# Fitting a nanobody to a helix and strand of HypA

A helical surface that mixes charged and hydrophobic side chains poses a chemical problem: a binder must cover the greasy patches without stripping water from charges that it cannot pair. This site on the hydrogenase maturation factor HypA, from Chloroflexota, presents such a helix beside a strand whose backbone offers hydrogen bonds.

Target sequence: MTIARSIIDIAIAAAEKAGARRVTRVNVIAGELRGIIPLQLTYCFGLMAENTIASGAQLGLEIVPVSGKCRRCDETFVVKEYRYICPKCQSEDVQTVSGTELRVKDIEVE

Starting nanobody: QVQLVESGGALVQPGGSLRLSCAASGFTFSTSTMRWYRQAPGKEREWVAGIYPRYGSTSYEDSVKGRFTISRDDARNTVYLQMNSLKPEDTAVYYCAKLKFSRELPMEFYWGQGTQVTVSS

Every structure and every effect on binding described here is computed rather than measured. Residues are numbered sequentially along each chain, with no antibody numbering scheme. Each design is compared with the parent sequence, the best one up to that point.

## Leu105 to Arg

Mutating Leu105 to Arg in the binder's CDR3 is predicted to diminish binding sharply. The leucine rests against target Ser6, Ile10 and Leu102, and its backbone hydrogen-bonds to that of Leu102. The mutant cannot be placed reliably, but the likely problem is a charge forced into largely hydrophobic surroundings.

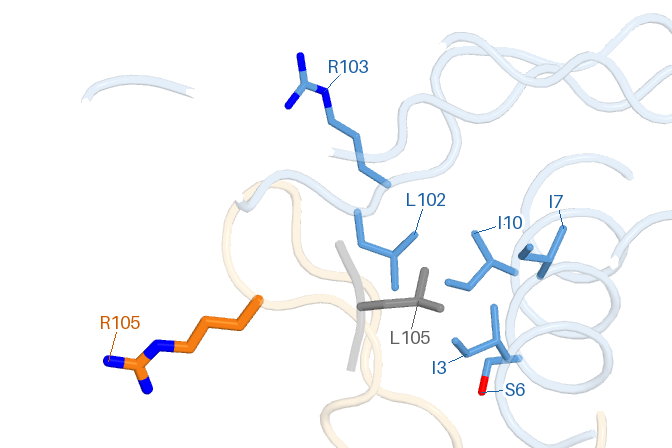
Binder Leu105 to Arg is overlaid on the parent pose, with the old side chain gray, the new one orange and target residues, including Ile10 and Leu102, blue. In every panel, a dashed line is a polar contact in that particular model; some don't hold up in repeat predictions, and the text doesn't count them.

## Pro53 to Tyr and Met107 to Lys

With Pro53 to Tyr in CDR2 and Met107 to Lys in CDR3, the design scores about level with the parent sequence. Tyr53 keeps proline's contact with target Glu16 and adds a hydrogen bond to the Ala20 backbone. Lys107 gains a salt bridge to target Asp9 but leaves Ile10. Elsewhere, binder Tyr52 loses its hydrogen bond to Asp9, and binder Arg54 its salt bridge to Glu16. Gains and losses may cancel, and neither mutation is kept.

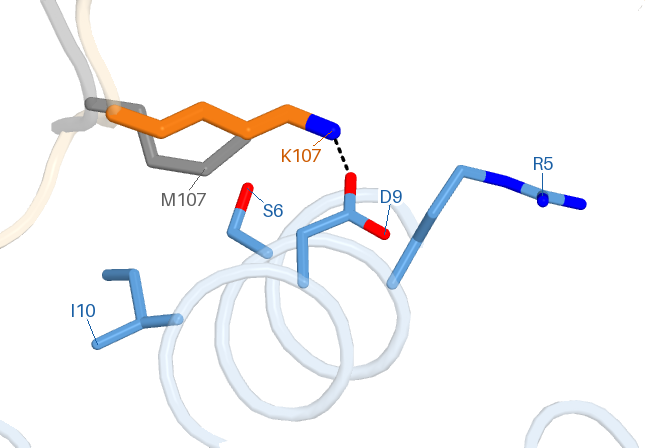
Binder Met107 to Lys is shown beside target Ser6, Asp9 and Ile10.

## Tyr52 to Phe and Tyr55 to Arg

Combining Tyr52 to Phe with Tyr55 to Arg, both in CDR2, is predicted to destabilize the complex. Tyr52 lies against target Asp9, Ile12 and Thr52 and hydrogen-bonds to Asp9, while Tyr55 covers target Ile53. The missing hydroxyl or the added charge could be responsible, but the mutant's geometry is uncertain and neither change is tested alone.

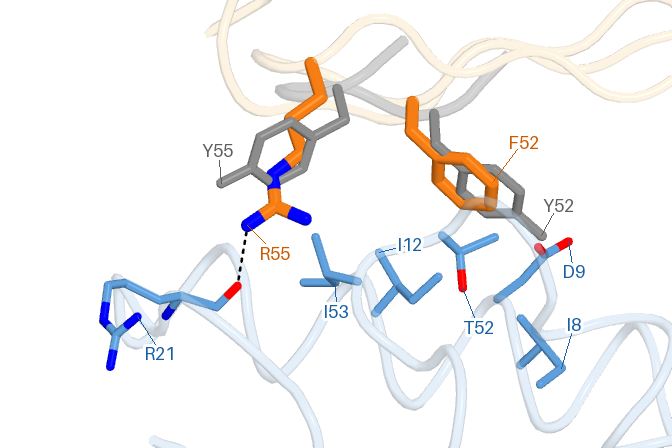
Binder Tyr52 to Phe and Tyr55 to Arg appear with target Asp9, Ile12, Thr52 and Ile53.

## Thr33 to Ile and Tyr55 to Ser

Thr33 to Ile in CDR1, together with Tyr55 to Ser in CDR2, is predicted to boost binding. Threonine only grazes target Ile12, whereas isoleucine settles against both Ile12 and Asp9. Ser55 gives up the contact with target Ile53 and finds no steady replacement. Fuller packing on the helix plausibly outweighs that loss, although the two effects cannot be separated. Both mutations enter the parent sequence.

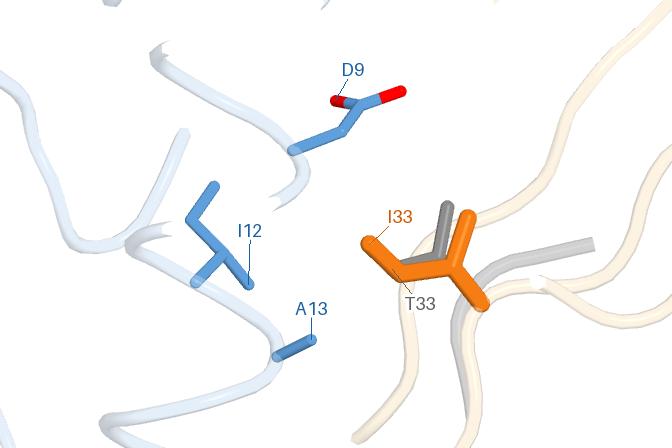
Binder Thr33 to Ile is drawn against target Asp9, Ile12 and Ala13.

## Ile33 to Tyr

Changing Ile33 to Tyr gives a design that scores far below the parent sequence. No dependable model of the complex emerges. Isoleucine already reaches target Asp9 and Ile12, so a long aromatic side chain probably overfills the space.

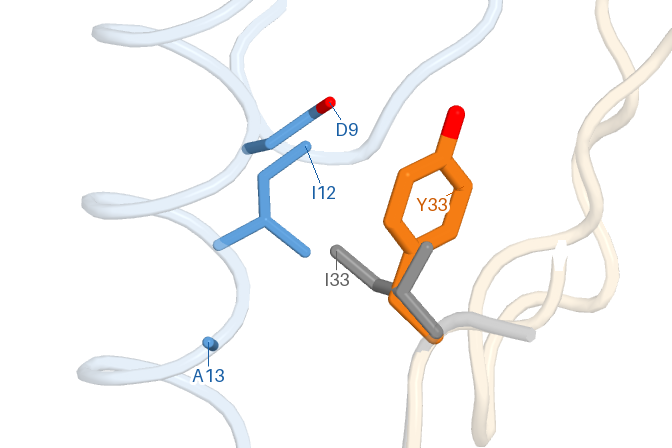
Binder Ile33 to Tyr is shown with target Asp9, Ile12 and Ala13.

## Arg35 to Val

Arg35 to Val in CDR1 is predicted to destabilize the complex severely. Arginine forms a salt bridge with target Asp9, which short, neutral valine cannot do. The mutant's pose is unresolved, but covering a carboxylate while removing its counter-charge is likely to be costly.

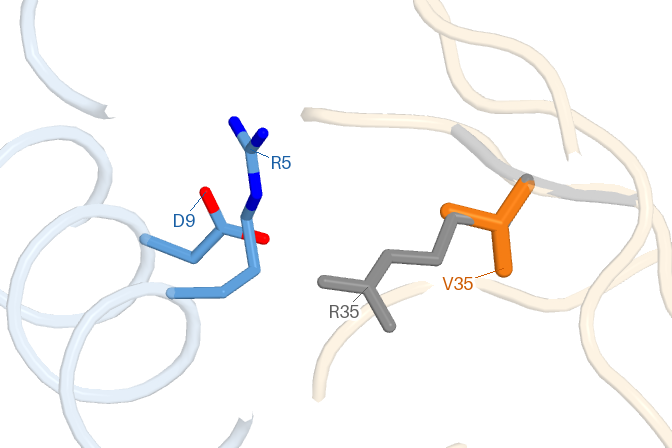
Binder Arg35 to Val is superimposed on the parent pose near target Arg5 and Asp9.

## Leu105 to Tyr

The design carrying Leu105 to Tyr scores far below the parent sequence. Here leucine nestles among target Ile3, Ser6, Ile10 and Leu102, while the tyrosine mutant has no trustworthy placement. Since arginine also fares badly, this spot seems to need a compact, nonpolar side chain.

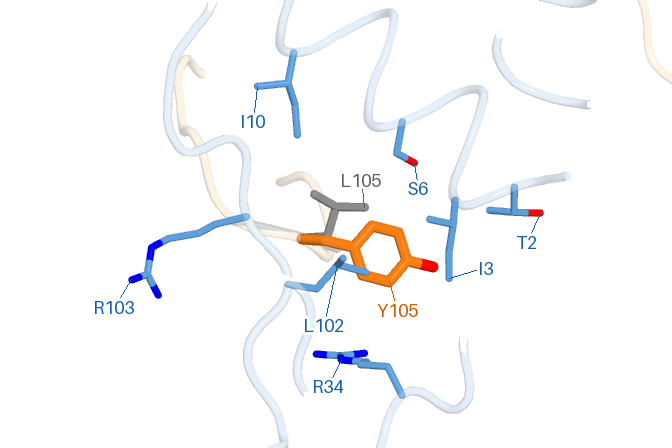
Binder Leu105 to Tyr appears among target Ile3, Ser6, Ile10 and Leu102.

## Pro53 to Glu

Mutating Pro53 to Glu is predicted to diminish binding greatly. Proline sits against target Glu16, so glutamate would bring like charges together. It may also loosen CDR2, although the earlier design containing Tyr53 suggests that proline is not indispensable. Without a reliable pose, repulsion remains an inference.

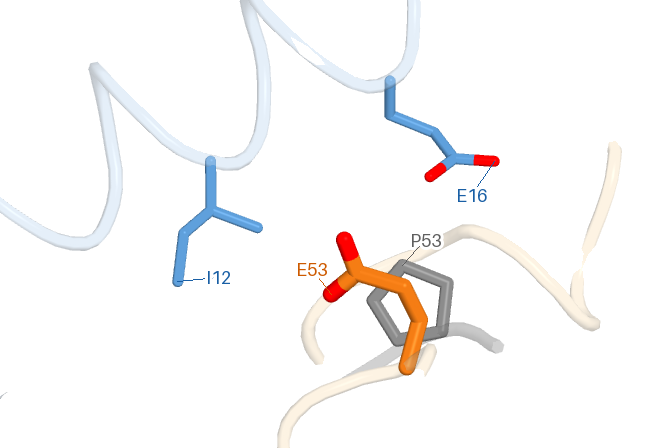
Binder Pro53 to Glu is drawn beside target Ile12 and Glu16.

## Arg54 to Glu

With Arg54 to Glu in CDR2, the complex is predicted to be strongly destabilized. Arginine pairs with target Glu16 and donates a hydrogen bond to the Ala20 backbone. Glutamate can do neither and would probably repel Glu16, though its actual position is unclear.

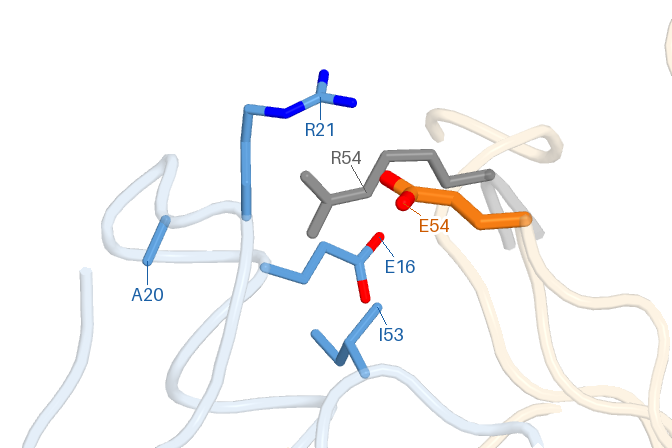
Binder Arg54 to Glu is shown near target Glu16, Ala20 and Arg21.

## Thr31 to Gly and Arg54 to Gly

Pairing Thr31 to Gly in CDR1 with Arg54 to Gly scores far below the parent sequence. Thr31 only brushes target Glu16, so losing the arginine's salt bridge and hydrogen bond is the likelier cause. Glycines can also make loops floppier, and this design yields no credible pose to help distinguish the explanations.

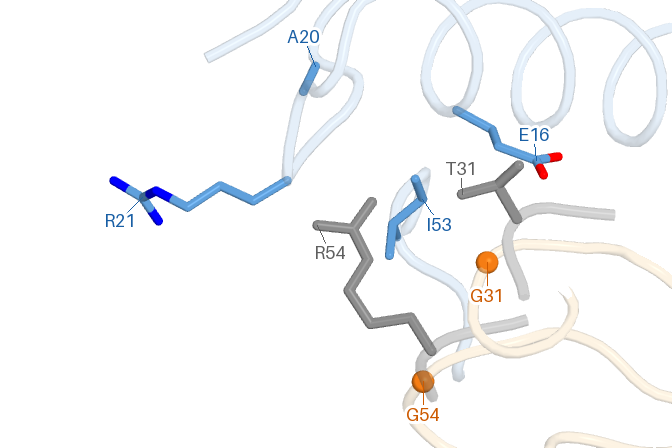
Binder Arg54 to Gly and Thr31 to Gly appear with target Glu16, Ala20 and Ile53.

## Met107 to Leu

Met107 to Leu in CDR3 is predicted to stabilize the complex. In the current parent sequence, methionine touches target Ser6 and Ile10. Leucine keeps both and also meets Asp9, while binder Phe101 gains contact with target Lys17. A branched, less flexible side chain may fit the helix more snugly. Leu107 is carried forward.

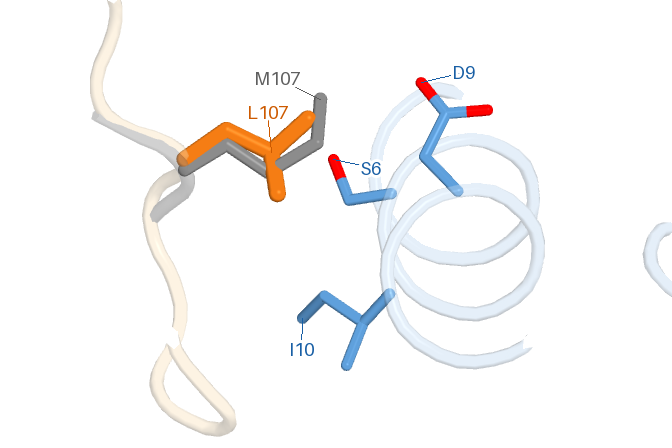
Binder Met107 to Leu is drawn against target Ser6, Asp9 and Ile10.

## Arg103 to Tyr

Changing the binder's Arg103 to Tyr in CDR3 produces a design that scores above the parent sequence. Both residues make a main-chain hydrogen bond with target Val104. Tyrosine gives up arginine's bond to the backbone of target Lys105 but lies against Ala14 and Val104. Covering these nonpolar groups apparently more than compensates, even as binder Leu105 loses touch with target Ile3. Tyr103 joins the parent sequence.

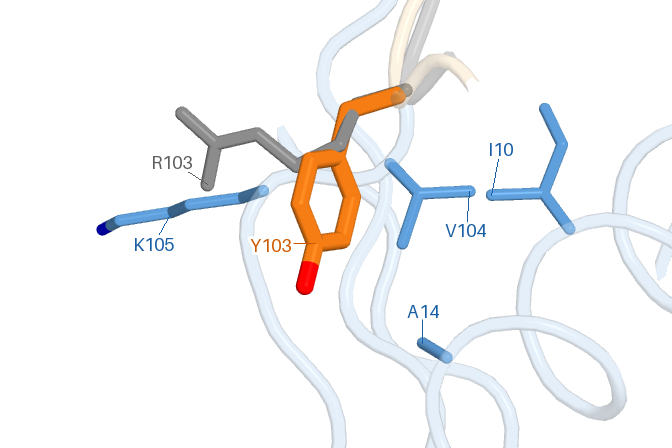
Binder Arg103 to Tyr is shown with target Ala14, Val104 and Lys105.

## Tyr103 to Ser

Tyr103 to Ser is predicted to diminish binding. Serine preserves the backbone bond to target Val104 but loses the packing against Ala14 and Val104, which supports the idea that the ring itself contributes. Farther away, binder Trp47 and Ser59 lose their contacts with target Arg5.

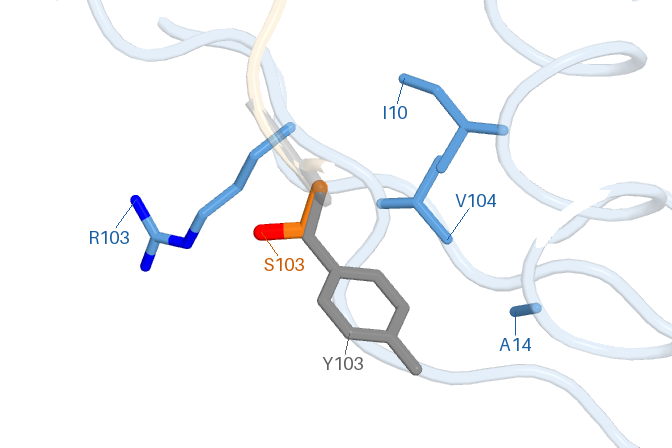
Binder Tyr103 to Ser appears beside target Ile10, Ala14 and Val104.

## Ser102 to Phe

With Ser102 to Phe in CDR3, the design scores far below the parent sequence. Either residue merely skims target Ile10, so direct contacts do not explain the result. However, binder Phe101 loses contact with target Lys17, and binder Tyr103 with target Ala14 and Val104. The bulky ring may reshape the loop and displace its neighbors.

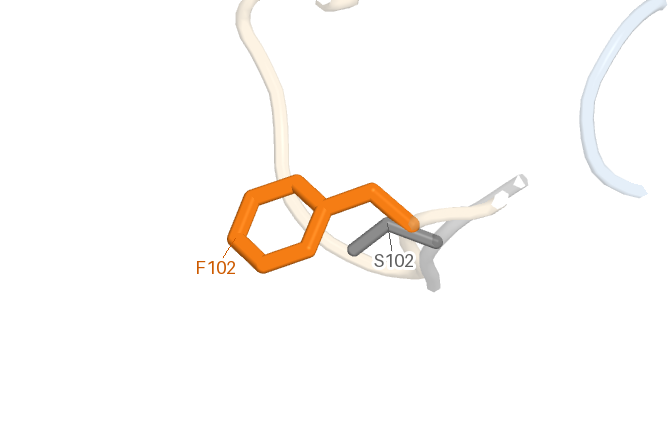
Binder Ser102 to Phe is shown with no target residue near enough to draw.

## Arg35 to Gly and Ser59 to Asn

Together, Arg35 to Gly in CDR1 and Ser59 to Asn in CDR2 are predicted to destabilize the complex greatly. In the parent sequence, Arg35 pairs with target Asp9 and Ser59 hydrogen-bonds to target Arg5. The mutant has no well-defined pose. Judging from the valine design, losing the salt bridge could suffice, leaving the effect of Asn59 unknown.

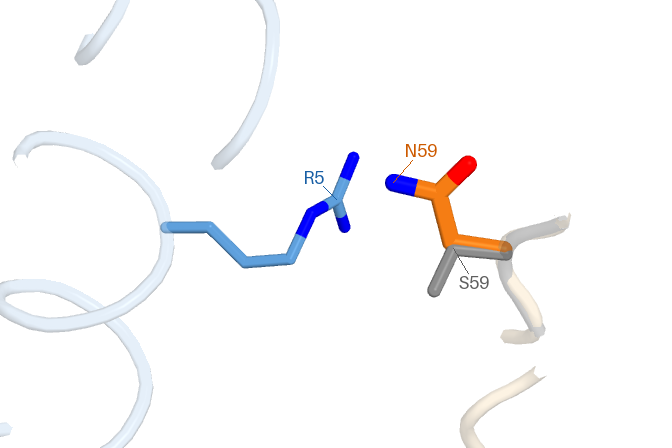
Binder Ser59 to Asn is overlaid on the parent pose next to target Arg5.

## Pro53 to Asn and Ser102 to Trp

Pro53 to Asn combined with Ser102 to Trp is predicted to diminish binding steeply. Proline normally leans on target Glu16 and serine hardly reaches target Ile10; where their replacements sit is uncertain. Tryptophan may disturb CDR3 as phenylalanine seems to, but Asn53 could also contribute.

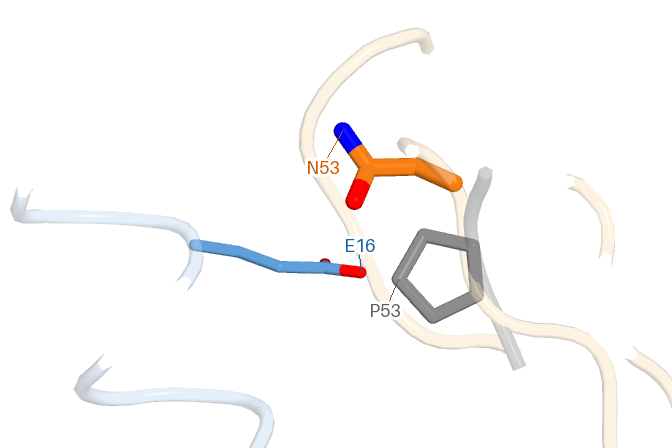
Binder Pro53 to Asn is drawn beside target Glu16.

## Arg35 to Phe

The Arg35 to Phe design scores far below the parent sequence. Phenylalanine offers bulk but no charge for target Asp9, and no convincing pose results. Alongside the valine and glycine designs, this suggests that the position depends on the salt bridge more than on filling space.

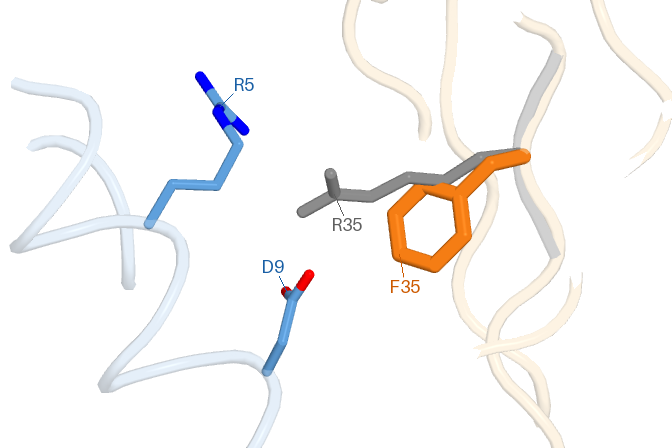
Binder Arg35 to Phe is superimposed on the parent pose near target Arg5 and Asp9.

## Leu99 to Phe and Phe101 to Asp

Mutating Leu99 to Phe and Phe101 to Asp, both in CDR3, is predicted to diminish binding. Phe99 extends leucine's contact with target Asp9 to Ile10 and Ala13. Asp101 forms a salt bridge with target Lys17 but abandons Ala13 and Ala14, and binder Ser59 loses its bond to target Arg5. The new ion pair may not repay the lost hydrophobic cover, although crowding by Phe99 is also possible. Neither mutation is kept.

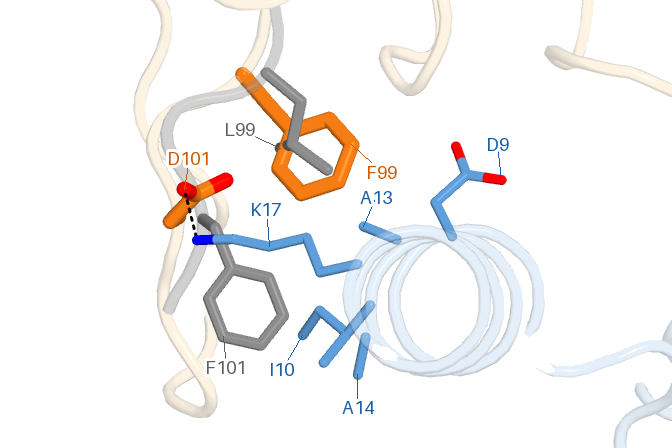
Binder Phe101 to Asp and Leu99 to Phe appear with target Asp9, Ile10, Ala13, Ala14 and Lys17.

## The resulting sequence

The best design overall carries Thr33 to Ile, Tyr55 to Ser, Arg103 to Tyr and Met107 to Leu. It scores far above the starting nanobody, and its interface is predicted with confidence.

Final sequence: QVQLVESGGALVQPGGSLRLSCAASGFTFSTSIMRWYRQAPGKEREWVAGIYPRSGSTSYEDSVKGRFTISRDDARNTVYLQMNSLKPEDTAVYYCAKLKFSYELPLEFYWGQGTQVTVSS

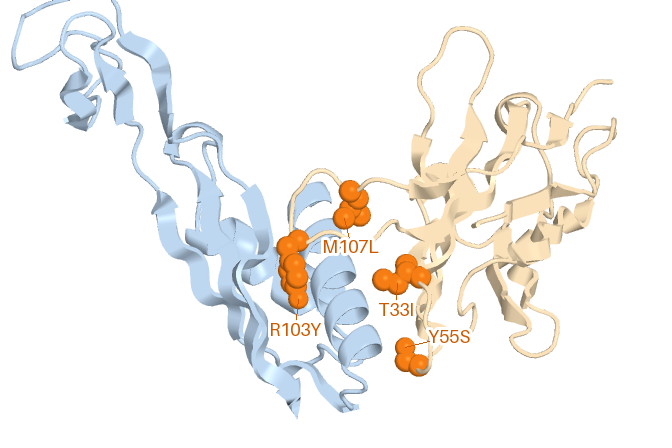
The whole final complex shows the target in pale blue and the binder in pale orange, with side chains that differ from the start as orange spheres.

## What this target wants from a binder

The predictions favor positive partners for the helix's acidic residues: binder Arg35 for target Asp9, and binder Arg54 for target Glu16. Binder Tyr52 supplies a further hydrogen bond to Asp9.

Around these pairs, they favor nonpolar side chains of the right size. Binder Ile33 covers target Ile12, while binder Leu105 and Leu107 cover target Ser6 and Ile10. The rings of binder Phe101 and Tyr103 gather around target Ala14, and the CDR3 backbone hydrogen-bonds to the target strand at Leu102 and Val104.

On the binder, the predictions disfavor removing either arginine, placing an acid at 53 or 54, putting tyrosine at 33, or replacing Leu105 with something longer and more polar. They also favor keeping a small residue at position 102, which scarcely meets the target but may help its neighbors to reach it.